# Reading a minibinder's interface with a permease

The starting design is a 94-residue minibinder that rests its third and fourth helices against a Sphingomonadaceae permease, possibly one domain of that protein.

Target: MLFTEPGERYMGRVASRSQVGGPFMLNRRSLLAAMPGLLLARRAAAAAGTPGIAAQAGFQKELAPFWDQLAMLPSIREPAREAASDGVCYMFTNKDCTVCQVVHQQFPQGFRRLEMRYVIYPWPGEPYGELNYMYRPETTLADYRTYMDHHLTATVPSDSGAQADLVMAVAADMAAQLVEGGSFGTPFFFHAVEGATPGQMIFSAGDIVAMGPLLDRAA

Starting design: DDDDLDFDEIKELAGDSENFEDAYEKIFDKVKEQFDDLDIDEEEKEEIKDEIRDSLEEFLDKKGLEFDGDVDPTDEEQVQALFAIIVIVLYRYR

Folding the sequences together gives this model.
Amino acid sequence: MLFTEPGERYMGRVASRSQVGGPFMLNRRSLLAAMPGLLLARRAAAAAGTPGIAAQAGFQKELAPFWDQLAMLPSIREPAREAASDGVCYMFTNKDCTVCQVVHQQFPQGFRRLEMRYVIYPWPGEPYGELNYMYRPETTLADYRTYMDHHLTATVPSDSGAQADLVMAVAADMAAQLVEGGSFGTPFFFHAVEGATPGQMIFSAGDIVAMGPLLDRAA
Amino acid sequence: DDDDLDFDEIKELAGDSENFEDAYEKIFDKVKEQFDDLDIDEEEKEEIKDEIRDSLEEFLDKKGLEFDGDVDPTDEEQVQALFAIIVIVLYRYR
């Protein structure tokens, strides 16, 4: 529920492509709109095998500050199956998000060249006991898959909203900077990869339409 | 390029549809418009349609739902799942 005023969009529109399953989570300002550069970069990147979305230079300055913020969030890691890497991808997700469930179905073995970091975005009405169980640093990939399969029965005796509030605050800040209309939705992806120069990081972000080529190539 | 594709448009296409195949065709064509270089012949389209159907059937089965009915244009979850699967499958054919 942390909406900010709509942010001014650099180089064009960045719109959340995610569809949130909970009706009161949506402000109906989320658009399945491709930014022209993101669409063109996706098509070009398929031939070269690079993260073409990340190649649009206008996004790097706006995206870079979120890298440190995302590292502070509780996440569940799914390592890449191979040592060669297309980088790290944070995914804001929830078991009741329909598009998140499709991603879960379509990539049952994770990704060959992409390390995933799943951040559960709190759904209204979701019990803090379940959320805080999932936000534990010791939560495993198996716990995440059980959660996504709607089979999680574990909880912790905590009614603290602190972790959920932190997740929502970072998501709201990203939406205010990156999403037309400023509304956050899931799934939302943030990708980081080392560039051609050692120590250089290249970032990209977007919904399933914008980030689909990366996910498919890395699978 | 002039119109942004959003879920409200997808829901509208599904709502105008007579059945799953009609909804599939309309949504598939709308999403395909975002892929300038994708040239799919009729045989390829039928193979993609079969893959989409199999994925949707599996998705619905895990939720305890049966595929055998018409796609319900007012069932946002079914329409969202169909749309997301089409997007992912189309990226595989690029």
């Amino acid at each position: 529920m942390l909406f900010t005023e709509p942010g001014e969009r650099y180089m064009g529109r960045v719109a959340s492509r995610s569809q949130v399953g909970g009706p009161f989570m949506l402000n109906r300002r989320s658009l399945l709109a491709a930014m022209p550069g993101l669409l063109l970069a996706r098509r070009a990147a398929a031939a070269a095998g690079t993260p073409g979305i990340a190649a649009q230079a206008g996004f790097q300055k706006e995206l870079a500050p979120f890298w440190d913020q995302l590292a502070m969030l509780p996440s569940i890691r799914e390592p890449a199956r191979e040592a060669a890497s297309d980088g790290v991808c944070y995914m804001f997700t929830n078991k009741d998000c329909t598009v998140c469930q499709v991603v879960h179905q379509q990539f049952p073995q994770g990704f060959r060249r992409l390390e995933m970091r799943y951040v559960i975005y709190p759904w209204p009405g979701e019990p803090y006991g379940e959320l805080n169980y999932m936000y534990r640093p010791e939560t495993t990939l198996a716990d995440y898959r059980t959660y996504m399969d709607h089979h999680l029965t574990a909880t912790v005796p905590s009614d603290s909203g602190a972790q959920a509030d932190l997740v929502m605050a970072v998501a709201a800040d990203m939406a205010a900077q990156l999403v037309e209309g400023g509304s956050f939705g899931t799934p939302f992806f943030f990708h980081a990869v080392e560039g051609a120069t050692p120590g250089q990081m290249i970032f990209s972000a977007g919904d399933i339409v914008a980030m689909g080529p990366l996910l498919d190539r890395a699978a | 390029d002039d119109d942004d594709l959003d879920f409200d448009e997808i829901k509208e296409l599904a709502g105008d549809s007579e059945n799953f195949e009609d909804a599939y065709e309309k949504i598939f064509d709308k999403v395909k418009e975002q892929f300038d270089d994708l040239d799919i012949d009729e045989e390829e389209k039928e193979e993609i349609k079969d893959e989409i159907r199999d994925s949707l059937e599996e998705f619905l089965d895990k939720k305890g739902l049966e595929f055998d009915g018409d796609v319900d244009p007012t069932d946002e979850e079914q329409v969202q799942a169909l749309f997301a699967i089409i997007v992912i499958v189309l990226y595989r054919y690029r």

From helix 3, S55 hydrogen-bonds to target Q105 and Q106, and F59 covers target Q101 and V102. From helix 4, E77 and Q80 meet target T98, A84 and I85 lie against target V102, and I88 reaches target Q106, F107 and I208. Further along, Y91 spans target G212, P213 and D216 and bonds to the backbone of target V209, while R92 bonds to target Q106.

All structures and verdicts here come from computation, with no affinity measured. Each trial makes swaps in the incumbent, the best binder so far, and is judged against it.

## Trial 1: A84Y and Y91W

Problem: Is predicted binding preserved with A84Y and Y91W?

Solution: No, it is greatly reduced. Y84 keeps alanine's contacts with target V99 and V102 and adds I208. W91, lacking tyrosine's hydroxyl, loses the hydrogen bond to the target's V209 backbone. The binder shifts, pulling F59 off target V102 and I88 off target I208. The added bulk may disturb the fit.

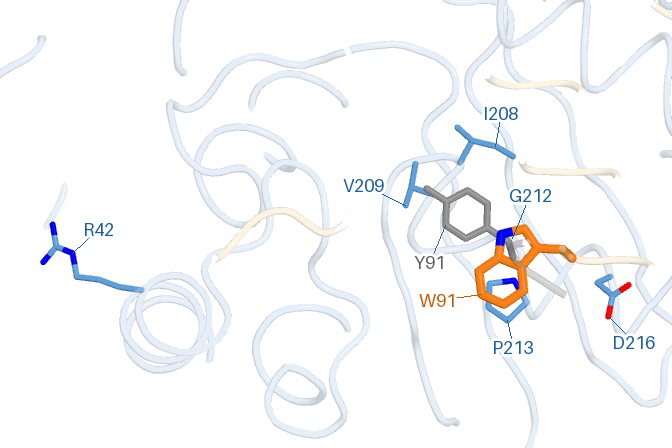
Y91W near target V209, G212, P213 and D216, with the old side chain gray, the new one orange and target residues blue. Throughout, dashed lines are the polar contacts of just the one model drawn; a bond that most other predictions lack is treated as absent in the text.

## Trial 2: K11N and S55L

Problem: Is the K11N and S55L variant a weaker or stronger partner?

Solution: Weaker, the model suggests. Position 11, in helix 1, makes no lasting contact either way. L55 leans on target Q106, but serine's hydrogen bonds to target Q105 and Q106 disappear. As the binder moves, F59 gains target Q105 and I88 loses target I208. Leucine probably suits these polar amides poorly.

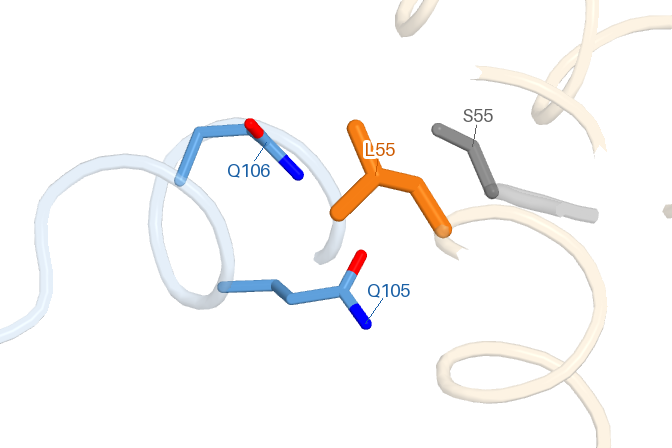
S55L beside target Q105 and Q106.

## Trial 3: L5S and E76D

Problem: If the incumbent acquires L5S and E76D, which way does predicted binding move?

Solution: Downward, most likely. The binder repositions and S5, in the opening loop, grazes target N27 and R28, where leucine had no regular partner. Neither acid at helix 4 position 76 engages the target. These contacts do not explain the decline.

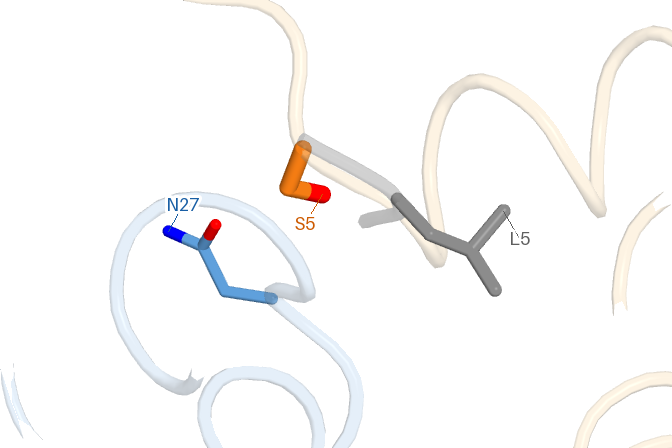
L5S near target N27, with the old binder laid onto the new pose.

## Trial 4: A81N and Y91I

Problem: Briefly, what do A81N and Y91I do to modelled binding?

Solution: They impair it severely, leaving no reliable placement for the binder. In the incumbent, A81 of helix 4 just brushes target T98 and V102, and asparagine may crowd that spot. Isoleucine cannot reproduce Y91's flat ring or its bond to target V209. Either swap could be responsible.

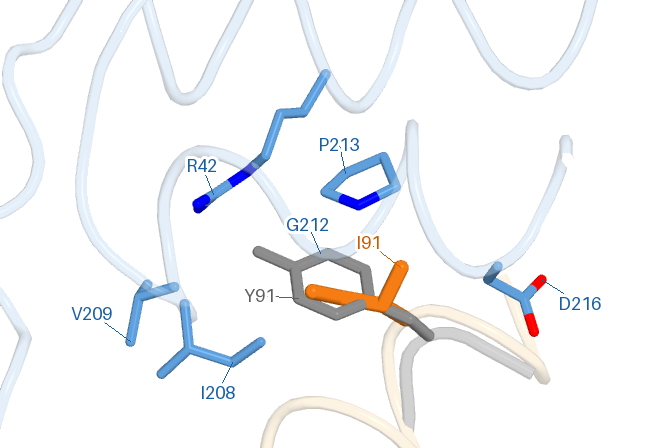
Y91I overlaid on the earlier pose, near target V209, G212, P213 and D216.

## Trial 5: E58L and I85K

Problem: Suppose we introduce E58L and I85K. What happens to binding?

Solution: Predicted binding falls sharply, and the complex cannot be modelled with confidence. E58, in helix 3, only skims target Q105, whereas I85 sits against target V102. Placing lysine's charge beside that hydrophobic valine is plausibly the costlier change.

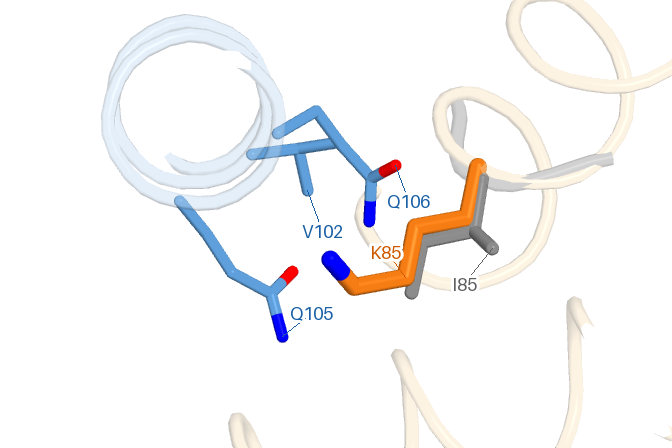
I85K overlaid on the earlier pose, near target V102, Q105 and Q106.

## Trial 6: D37E and S55T

Problem: Does computed binding survive D37E and S55T?

Solution: It is much reduced. Loop position 37 has no consistent partner in either form. T55 retains a hydroxyl, yet loses serine's hydrogen bonds and only brushes target Q105 and Q106, while F59 picks up Q105 in a shifted pose. Together with S55L, this suggests the site needs smallness as well as polarity.

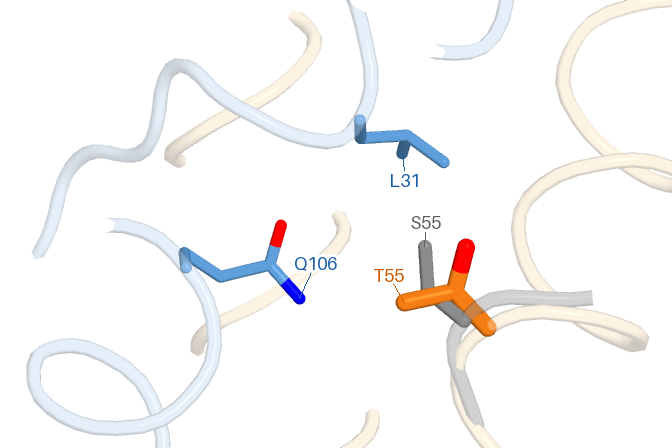
S55T near target L31 and Q106, with the old binder laid onto the new pose.

## Trial 7: E58P and R92G

Problem: Do E58P and R92G make a weaker or stronger partner?

Solution: Far weaker, by prediction, and no trustworthy arrangement emerges. Glycine removes the arginine side chain that bonds to target Q106 and its backbone. Proline replaces a marginal contact with target Q105 and may kink helix 3. Both swaps also tend to destabilize helices.

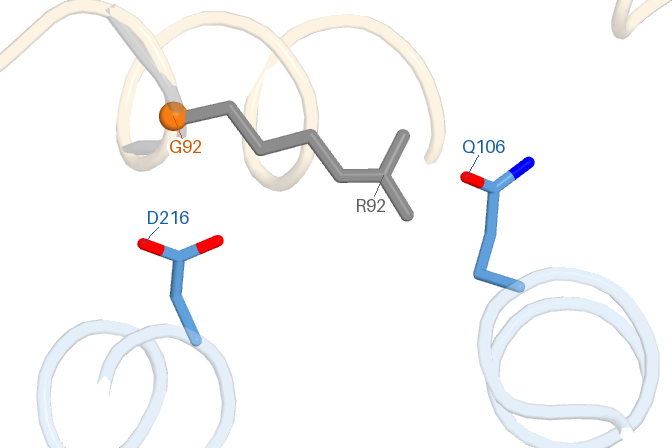
R92G overlaid on the earlier pose, near target Q106 and D216.

## Trial 8: L5V and K32L

Problem: Were the incumbent to take L5V and K32L, where would predicted binding go?

Solution: Upward, and both swaps are carried forward. Neither loop position 5 nor helix 2 position 32 holds the target before or after. The binder resettles and Y91 loses target P213, so the contacts leave the gain unexplained. An effect on the binder's own fold is possible.

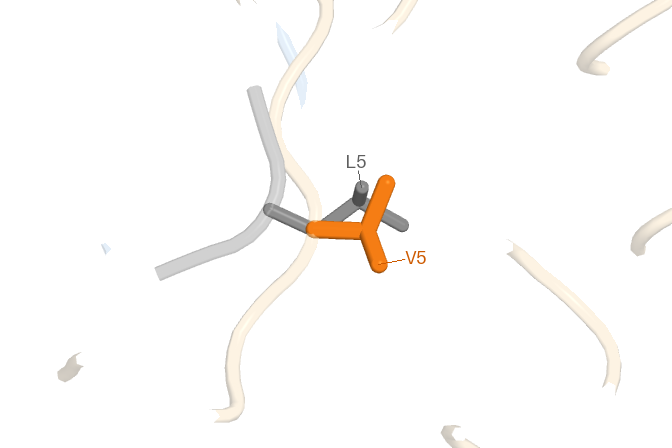
L5V, with the old binder laid onto the new pose and no target residue close enough to draw.

## Trial 9: A81T and A84L

Problem: In short, how do A81T and A84L affect computed binding?

Solution: They impair it. T81 grazes target T98 and V102 much as alanine does. L84 keeps target V99 but trades V102 for M211, and I85 also leaves target V102 as the binder moves. The larger leucine may push helix 4 off that valine.

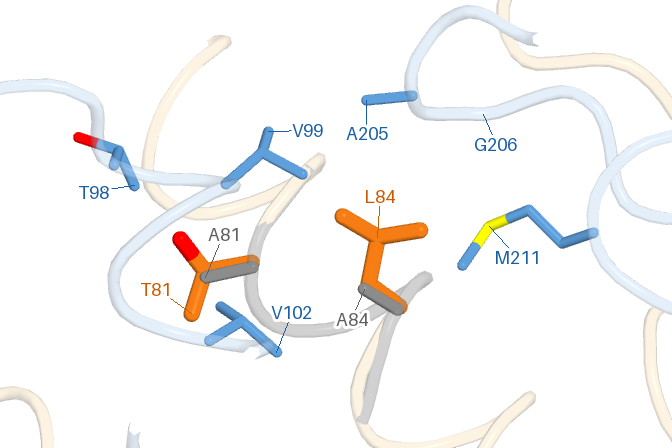
A84L and A81T near target T98, V99, V102 and M211, with the old binder laid onto the new pose.

## Trial 10: D8N and F59P

Problem: Say we make D8N and F59P. What becomes of binding?

Solution: The model expects a steep decrease and finds no dependable pose. D8, in helix 1, has no stable target contact to lose. F59P removes the ring covering target Q101 and V102 and puts proline inside helix 3, making it the likelier cause.

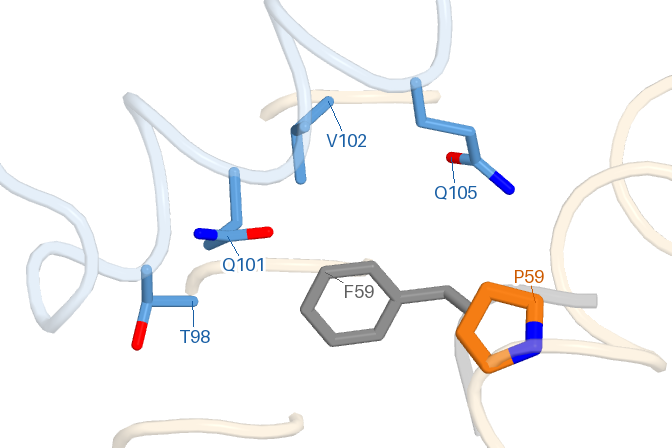
F59P overlaid on the earlier pose, near target T98, Q101, V102 and Q105.

## Trial 11: A84I and R94N

Problem: Is modelled binding retained with A84I and R94N?

Solution: No, it drops a long way. In a displaced pose, I84 keeps target V102 but loses V99. At the binder's tail, the incumbent's R94 forms a salt bridge with target D216, which neutral asparagine cannot. Branched bulk and lost charge may both contribute.

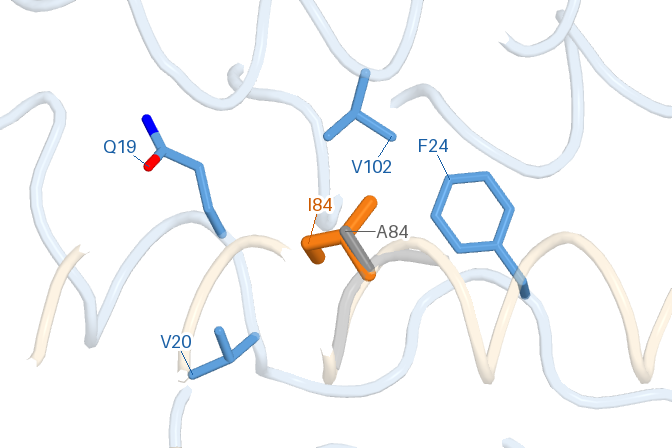
A84I near target Q19, V20, F24 and V102, with the old binder laid onto the new pose.

## Trial 12: E77R and F83V

Problem: Is a binder with E77R and F83V stronger or weaker?

Solution: Much weaker, the prediction says. R77 still meets target T98 despite the reversed charge. In helix 4, F83 rests on target V209, but the shorter V83 touches target F24 instead. The binder shifts, and Y91 recovers target P213 and its bond to V209's backbone. That apparently cannot offset the missing ring or altered charge.

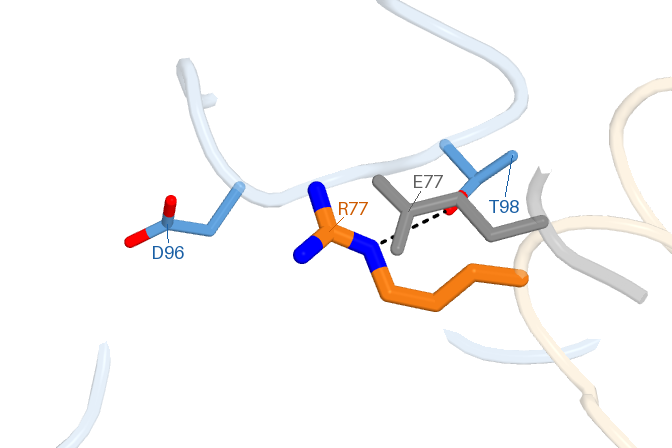
E77R beside target D96 and T98.

## Trial 13: A81Q and F83P

Problem: If A81Q and F83P enter the incumbent, which direction does computed binding take?

Solution: Steeply downward, with the binder's position left uncertain. Glutamine adds length where A81 lightly meets target T98 and V102. Proline removes F83's contact with target V209 and probably distorts helix 4, which carries most of the interface.

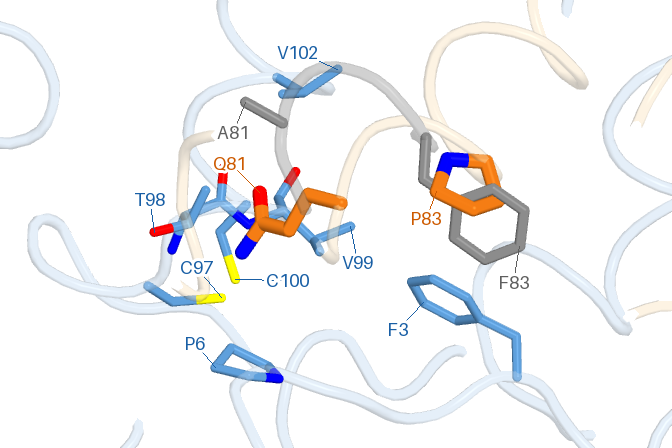
A81Q and F83P overlaid on the earlier pose, near target T98, V99 and V102.

## Trial 14: F59Y and A84N

Problem: In brief, what follows for predicted binding from F59Y and A84N?

Solution: It suffers badly, and no credible complex results. Tyrosine adds a hydroxyl to the ring lying over target Q101 and V102. Asparagine brings a larger, polar group to alanine's place against target V99 and V102. Both may leave polar atoms without partners on a hydrophobic patch.

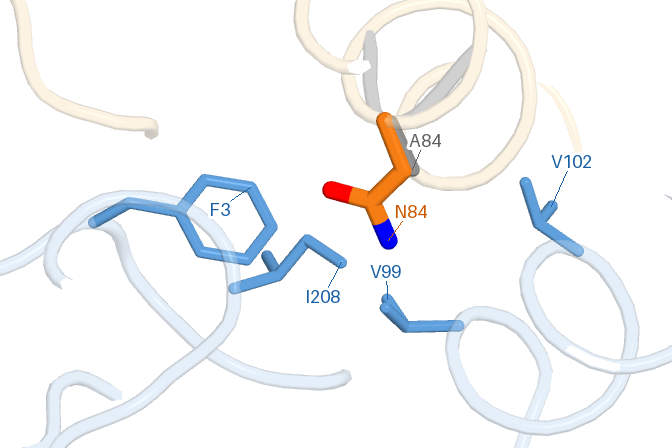
A84N overlaid on the earlier pose, near target F3, V99, V102 and I208.

## Trial 15: D1S and F7L

Problem: We introduce D1S and F7L. How does binding respond?

Solution: Predicted binding increases, and this variant becomes the incumbent. Position 1 stays free of lasting contact. In helix 1, F7 has no regular target partner, but L7 meets target M11 as the binder adjusts. Leucine against methionine is a good hydrophobic match and may explain the gain, though neither swap is tested alone.

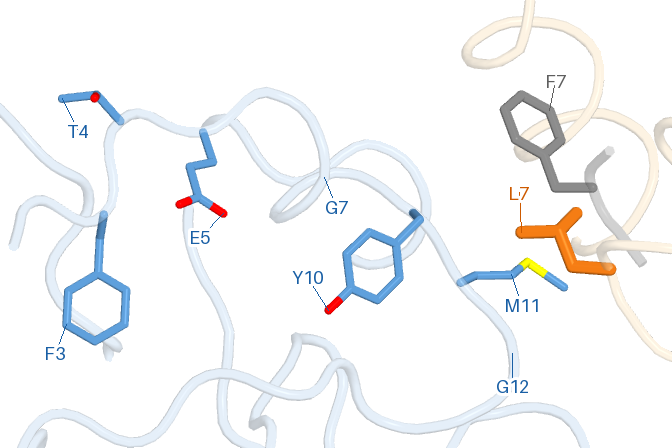
F7L near target Y10, M11 and G12.

## Trial 16: I85Q and R92K

Problem: Does predicted binding hold up under I85Q and R92K?

Solution: No, it is reduced. Q85 keeps target V102 and adds hydrogen bonds to target Q105 and Q106. K92 preserves arginine's bonds to target Q106 and its contact with target A219. The pose changes, but the contacts do not account for the loss; burying glutamine may cost more than its bonds repay.

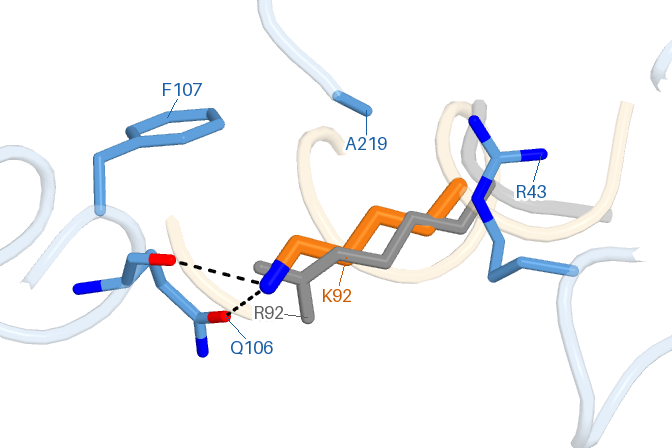
R92K near target Q106, F107 and A219, with the old binder laid onto the new pose.

## What this target wants

The best design comes from trial 15 and carries D1S, L5V, F7L and K32L. It is predicted to bind far better than the start, with a confidently modelled interface.

Final design: SDDDVDLDEIKELAGDSENFEDAYEKIFDKVLEQFDDLDIDEEEKEEIKDEIRDSLEEFLDKKGLEFDGDVDPTDEEQVQALFAIIVIVLYRYR

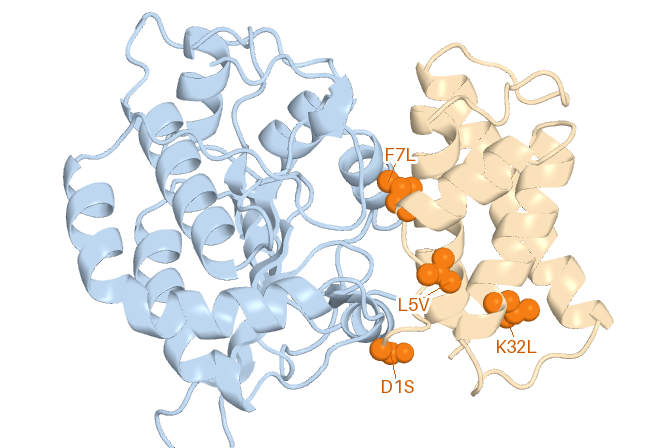
The final complex, with the target pale blue, the binder pale orange and side chains that differ from the start as orange spheres.

Because every swap comes paired, these preferences are inferences. The predictions favor nonpolar cover for target V102: aromatic F59, small A84 and hydrophobic I85, with I88 continuing onto target Q106 and F107. They favor small, polar S55 bonding to target Q105 and Q106, and long, basic R92 bonding to Q106.

Along helix 4, they favor keeping E77 at target T98, Q80 at target V99, a small A81, and the rings of F83 at target V209 and Y91 at target G212 and L215. Outside that core, L7 offers a hydrophobic partner for target M11.

The predictions argue against bulk at binder positions 55, 81 and 84, polar or charged groups at 85, and proline within the contacting helices. Both predicted gains leave the residues of helices 3 and 4 unchanged.